User: The target is the ribosomal protein eL8/eL30/eS12/Gadd45 domain-containing protein from Bacillota.

Target sequence: MISELASQEKVIGVKQSRKAIRESRAARVYLACDADPAITEPVAESCQAAGIPVETDYTMTQLGQACRITVGASVVAVLEK

Starting minibinder: GPNEGLLSAEELRRVVLSAIRIIKSLMEQSSSEKEDIEIQRIATLIINYLVRRYGKDNPEIVMIFYREIF

A model of the two together, with the target as the first chain:
């Protein structure tokens, strides 16, 4: 269950997540397991280079529901405290 | 009338493109976690609104906002 994601400070989407990674503000990143790899692979590479943990166990629908975004979400970045 | 307050496809496109420009500018200027969270909250409210009001008849325009912001 990704209920912890729902309560965490986060940004949603490729654009804001890549910004958070670039600015060293991402503590953990979720990549939807059913998203287009062209979208998620560059993000995964950035996370690996920065040492940021990546979670891939959830679908776009599951991430969208946890983040209250009806169209789904391919990438979600949980922010550092 | 029953369609009072709904934008035409042309009006909707203009408003959506303006909203995209504004939100992208906020994202570029943001320098804090708090600002990023507020921008995210606003963007999420907008996409959920667009889907609810315009998703059936104007899905392509709604998805332009989604792709550009998320």
């Amino acid at each position: 269950m990704i209920s912890e994601l729902a309560s965490q400070e986060k940004v949603i989407g490729v654009k804001q997540s890549r910004k958070a990674i670039r600015e060293s503000r991402a503590a953990r990143v979720y990549l939807a397991c059913d998203a287009d790899p062209a979208i998620t692979e560059p993000v995964a590479e950035s996370c690996q280079a920065a040492g940021i943990p990546v979670e891939t166990d959830y679908t776009m629908t599951q991430l969208g529901q946890a983040c209250r975004i009806t169209v789904g979400a391919s990438v979600v970045a949980v922010l550092e405290k | 009338g029953p369609n009072e307050g709904l934008l035409s496809a042309e009006e909707l496109r203009r408003v959506v493109l303006s909203a995209i420009r504004i939100i992208k500018s906020l994202m570029e200027q943001s320098s804090s976690e708090k600002e990023d969270i507020e921008i995210q909250r606003i963007a999420t409210l907008i996409i959920n609104y667009l889907v609810r009001r315009y998703g059936k008849d104007n899905p392509e325009i709604v998805m332009i906002f989604y792709r550009e912001i998320f």

Advisor: All structures and outcomes here are computed predictions, not experimental measurements.

User: What does N48G do in the first round?

Advisor: N48, on the binder's second helix, hydrogen-bonds to the backbone of target R68 and T70 and to the T70 side chain. With glycine, predicted affinity falls sharply. The variant cannot be placed reliably on the target, probably because glycine has no side chain to anchor that loop. The starting design remains the parent.

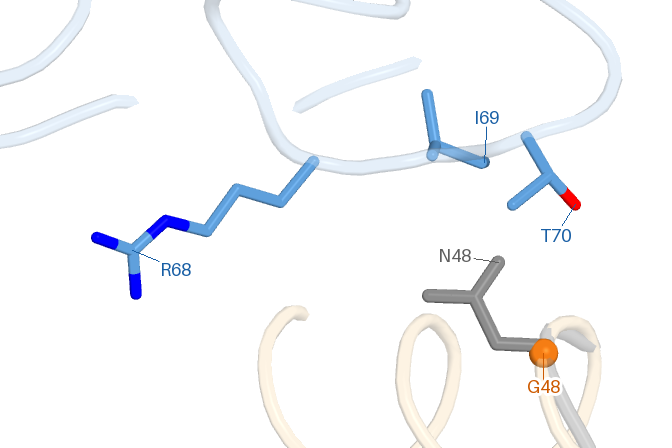
N48G is overlaid on the parent's pose beside target R68, I69 and T70, with the old side chain gray, the new residue orange and the target blue. Dashes in these pictures mark polar contacts in a single prediction; the text counts only contacts that most of the models share.

User: What about F70T?

Advisor: The binder's terminal F70 rests against target I12, G13 and I69, while its backbone hydrogen-bonds to that of V14 and K15. The mutant ranks far worse. Its binding mode is uncertain, but threonine is likely too small and polar to cover this nonpolar patch.

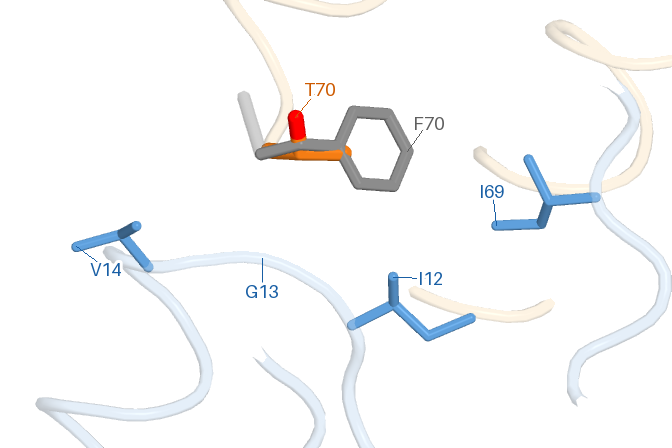
F70T is shown with target I12, G13, V14 and I69.

User: How does I37L fare?

Advisor: I37, on the binder's second helix, lies against target E9 and L79. Leucine is predicted to improve binding, and this variant becomes the parent. It keeps the L79 contact and here no longer touches E9, so its different branching may fit the target's strands more comfortably.

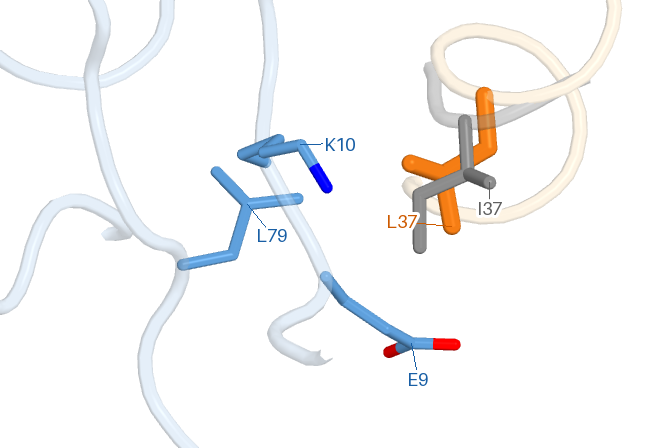
I37L appears beside target E9, K10 and L79.

User: And L37E at the same position?

Advisor: The parent's L37 leans on target L79. Glutamate is predicted to destabilize the complex greatly. It still reaches L79 but brings a negative charge against target E9, and binder R67 loses its backbone hydrogen bond to target K15. Repulsion and the loss of a hydrophobic side chain are plausible causes.

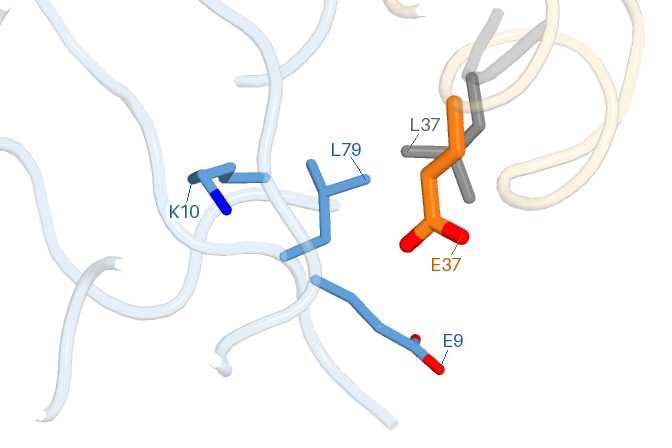
Target E9, K10 and L79 are drawn around L37E.

User: What happens with V51A?

Advisor: V51, on the binder's second helix, only grazes target T70. The alanine variant is a far better predicted binder and is carried forward. A51 lightly brushes target T70 and V71, binder I47 gains contact with V71, and binder Y66 shifts its hydrogen bond from the backbone of target G72 to that of S74. The smaller side chain may let the helix settle against this loop.

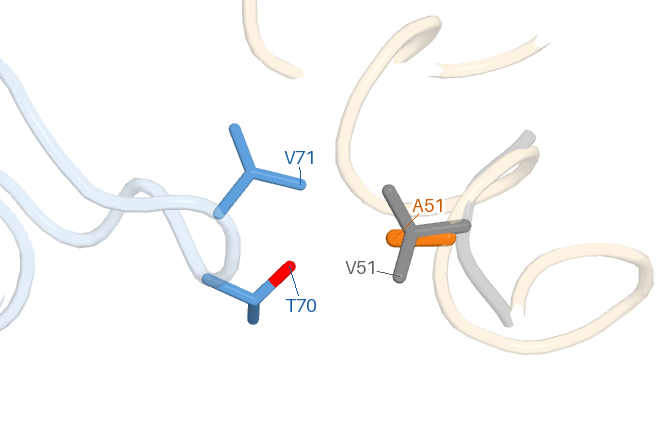
V51A is shown next to target T70 and V71.

User: What does the charge reversal R67D do?

Advisor: R67, on the binder's third helix, hydrogen-bonds to target K15 through its backbone. Predicted affinity is about unchanged, so the parent stays. Aspartate makes the same bond, which suggests that the side chain matters little here.

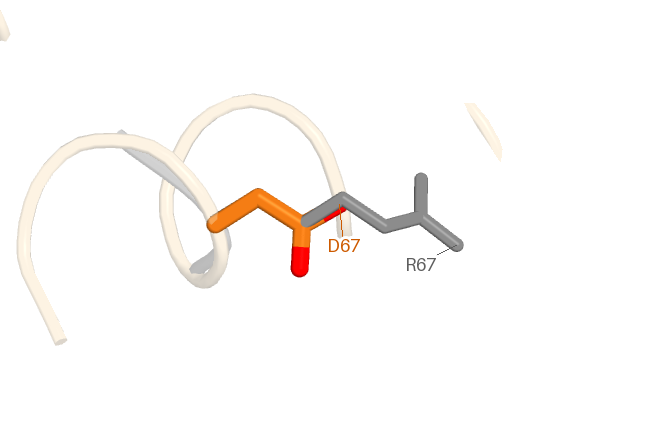
R67D is shown with no target residue near enough to draw.

User: How about F70Y?

Advisor: Binder F70 covers target I12, G13 and I69 and pairs with the backbone of V14 and K15. Tyrosine is predicted to impair binding severely. The ring keeps its contacts, but binder residues 70 and 67 lose their backbone bonds to K15. New bonds from binder Y66 to target G72 and from binder E68 to K15 apparently do not compensate. The site may have no room for the added hydroxyl.

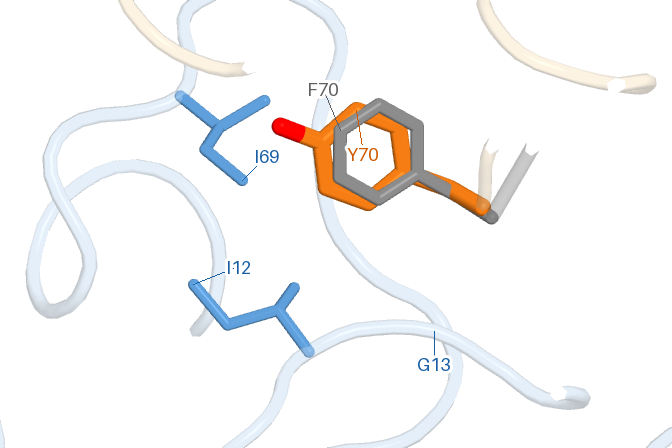
F70Y appears with target I12, G13 and I69.

User: What comes of E33P?

Advisor: E33, early in the binder's second helix, touches target R25 and L79 and sits near the like-charged E9. The mutant ranks about level with the parent and is not kept. Proline retains only the R25 contact, and binder F70 loses touch with target G13. Relief from repulsion may offset the lost packing.

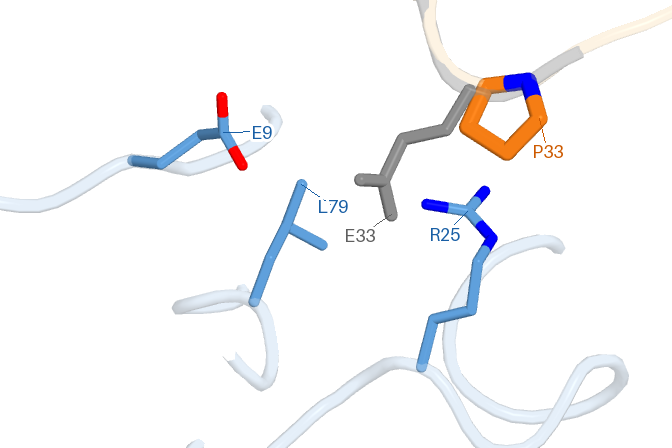
E33P is drawn among target E9, R25 and L79.

User: And F70D?

Advisor: The ring of binder F70 sits on target I12, G13 and I69, with its backbone held by V14 and K15. Aspartate gives a far poorer predicted binder. No dependable pose emerges, and a short, charged side chain is presumably ill suited to that nonpolar surface.

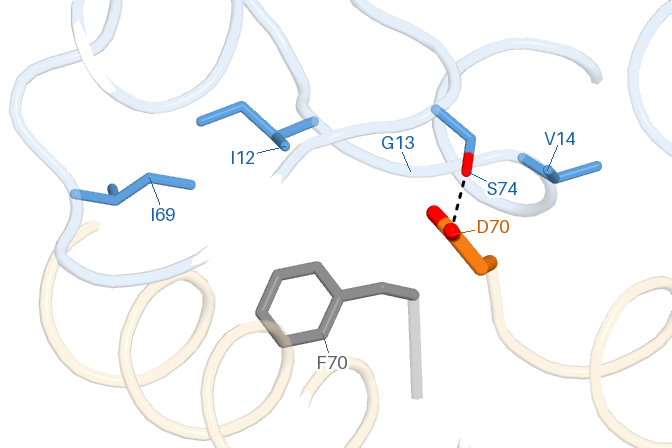
F70D is shown with target I12, G13, V14, I69 and S74.

User: What does the neighboring mutation I69R do?

Advisor: The binder's own I69, on its third helix, makes only glancing contact with target K15. Predicted affinity drops steeply with arginine. The complex is too uncertain to read contacts from. A positive charge near K15 could be unfavorable, or isoleucine's shape may help position the binder's end.

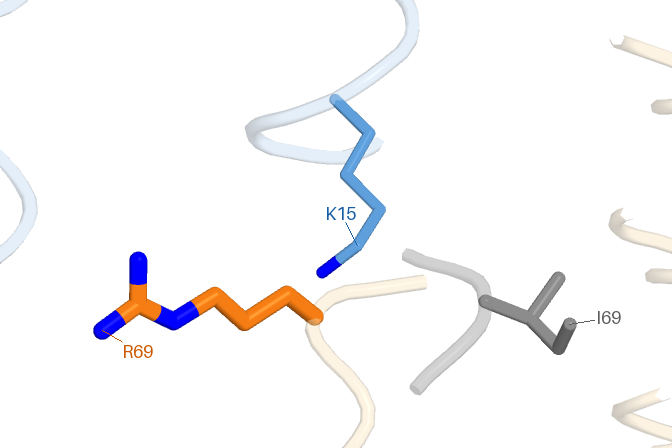
I69R is overlaid on the parent's pose near target K15.

User: How does F70S rank?

Advisor: Binder F70 contacts target I12, G13 and I69 and bonds to the backbone of V14 and K15. Serine ranks far worse. The variant has no reliable placement, which fits the idea that a small polar group cannot replace the phenyl ring.

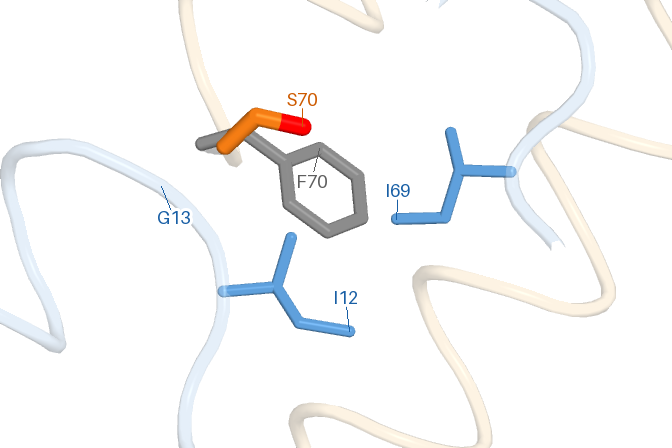
F70S is laid onto the parent's pose beside target I12, G13 and I69.

User: What is the effect of L37F?

Advisor: In the current parent, L37 touches both E9 and L79 of the target. Phenylalanine is predicted to destabilize the complex strongly. It keeps E9 but loses L79, as does binder E33, and backbone bonds from binder D36 to target Q16 and from binder R67 to target K15 disappear. The ring is probably too bulky and displaces the helix.

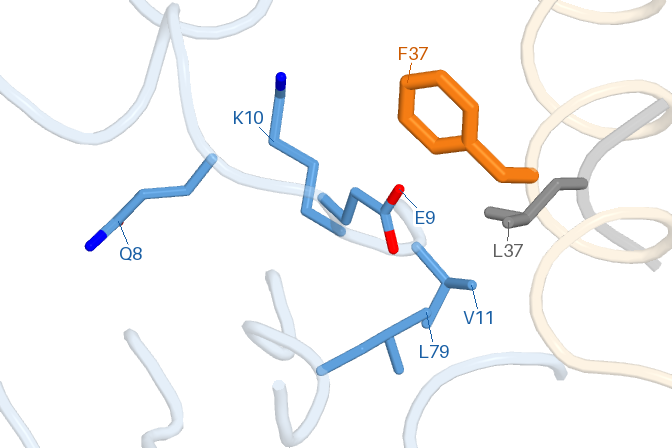
L37F appears alongside target Q8, E9, K10, V11 and L79.

User: What about Y66T?

Advisor: Y66, on the binder's third helix, presses against target V71 and hydrogen-bonds to the S74 backbone. Predicted affinity falls a long way. Threonine still touches V71 but seems too short to reach S74. Binder N48, R67 and F70 also lose their respective contacts with target R68, K15 and G13. Binder K24 and E28 now engage target K15, and binder S30 bonds to target K19, suggesting a shifted fit.

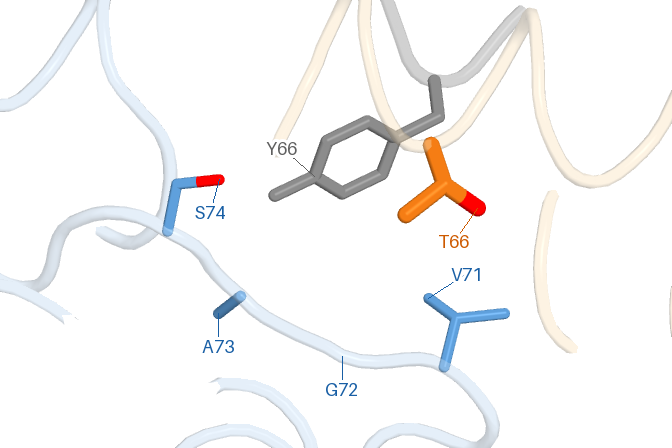
Y66T is shown by target V71, G72, A73 and S74.

User: And Y66R?

Advisor: The parent's Y66 again supplies the contact with target V71 and the bond to S74. Arginine makes a poorer predicted binder, though the loss is smaller than with threonine. It keeps V71 without the S74 bond, and binder F70 loses its backbone bond to target K15 while binder S30 gains one to target K19. A long side chain may replace part of the ring's packing.

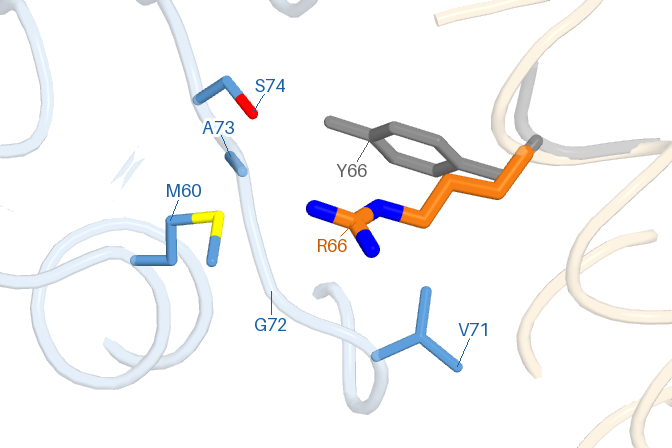
Y66R is drawn with target M60, V71, G72, A73 and S74.

User: What does I47V change?

Advisor: I47, on the binder's second helix, rests on target V71. Predicted binding holds roughly steady, and the parent is retained. Valine touches target I69 instead, while binder F70 loses contact with target G13. Either branched hydrophobic residue seems adequate beside this loop.

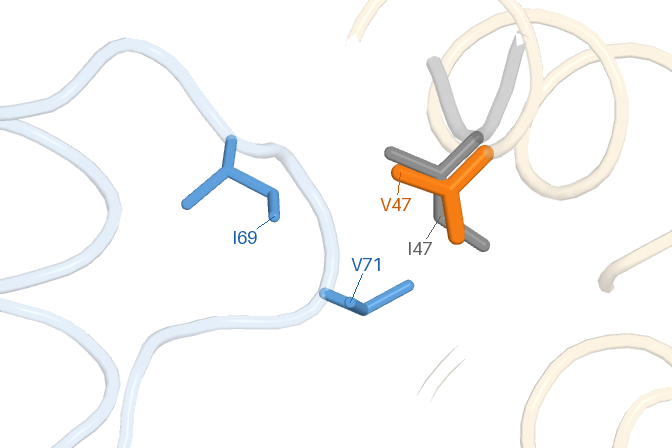
I47V appears near target I69 and V71.

User: How does I69L turn out?

Advisor: Binder I69 just skims target K15. Leucine ranks far worse. It lightly brushes target I12 through K15, but binder T44 loses target I69, and binder Y66 loses target V71 and S74. Binder M27 and E28 gain contacts with K15, and binder S30 with target K19. Since arginine also fares badly, isoleucine's particular shape may keep the third helix aligned, although its own target contact does not explain the effect.

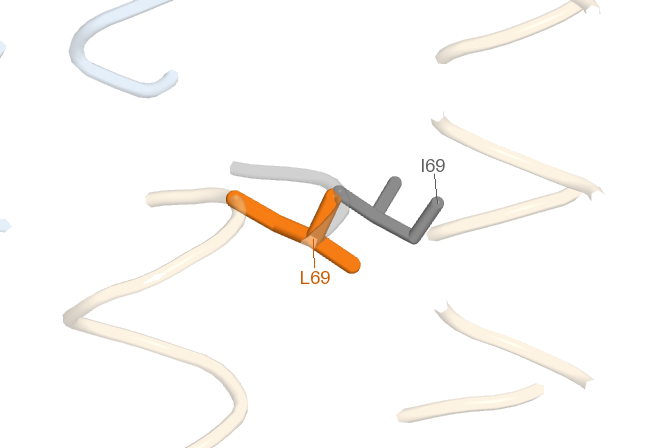
I69L is shown without target residues, as none lies close enough.

User: What happens with E33D?

Advisor: Binder E33 lies against target R25 and L79, close to the negative E9. Aspartate is predicted to impair binding. It touches R25 and forms a salt bridge with it, but gives up L79. Proline also loses L79 without a penalty, so the contacts do not explain this result.

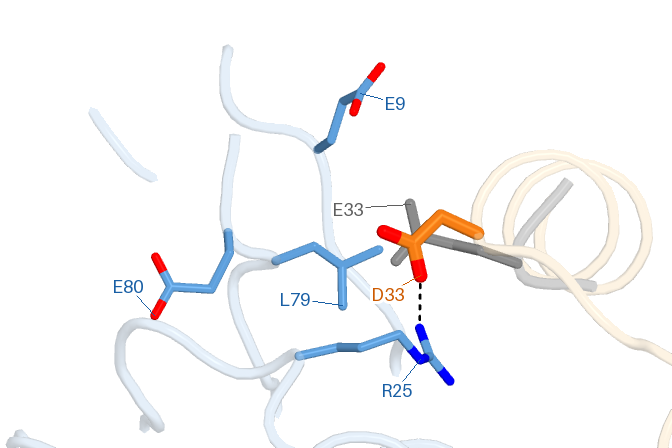
E33D is drawn with target E9, R25, L79 and E80.

User: And M27R?

Advisor: M27, on the binder's first helix, has only faint contact with target K15 and Q16. Predicted affinity rises with arginine, and the variant becomes the parent. R27 settles against Q16, while binder D36 loses its backbone bond to Q16 and is no longer near the like-charged target E23. Binder Y66 switches its bond from target S74 back to G72. Closer packing and reduced repulsion may both contribute.

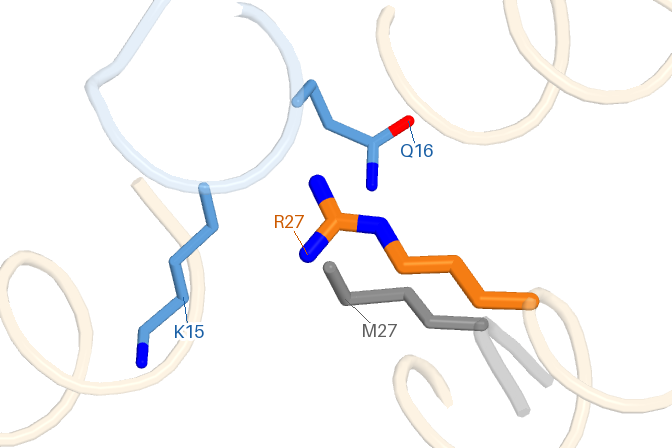
M27R is shown beside target K15 and Q16.

User: Which design ranks best overall?

Advisor: The design combining I37L, V51A and M27R does. It ranks far better than the start, and its interface is predicted with confidence.

Final sequence: GPNEGLLSAEELRRVVLSAIRIIKSLREQSSSEKEDLEIQRIATLIINYLARRYGKDNPEIVMIFYREIF

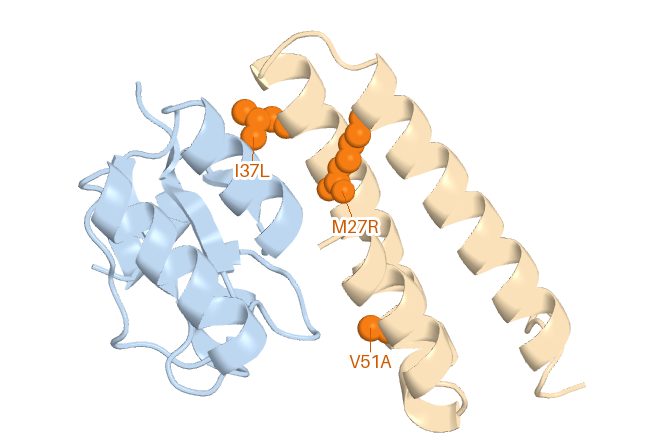
The whole final complex shows the target in pale blue and the binder in pale orange, with the side chains that differ from the start as orange spheres.

User: What does this target want from a binder?

Advisor: The predictions favor a binder that holds the target's loop from R68 to S74 together with the stretch from E9 to K19. On the loop, binder N48 provides an amide for hydrogen bonds, and binder Y66 a ring and a hydroxyl that reaches the backbone, supported by packing from binder T44 and M63. Binder position 70 favors phenylalanine against target I12 and I69, with even tyrosine ranking far worse. In the final model, binder Q40 also bonds to the backbone of target K10 and I12, and binder E33 and D36 form salt bridges with target R25 and K19, though Q40 and D36 are untested by mutation.

Elsewhere on the binder, the predictions prefer leucine at 37, a small alanine at 51, arginine at 27 and isoleucine at 69. They tolerate proline at 33, valine at 47 and aspartate at 67. They argue against an acidic or bulky aromatic residue at 37, aspartate at 33, removing the side chain at 48, and replacing Y66, I69 or F70.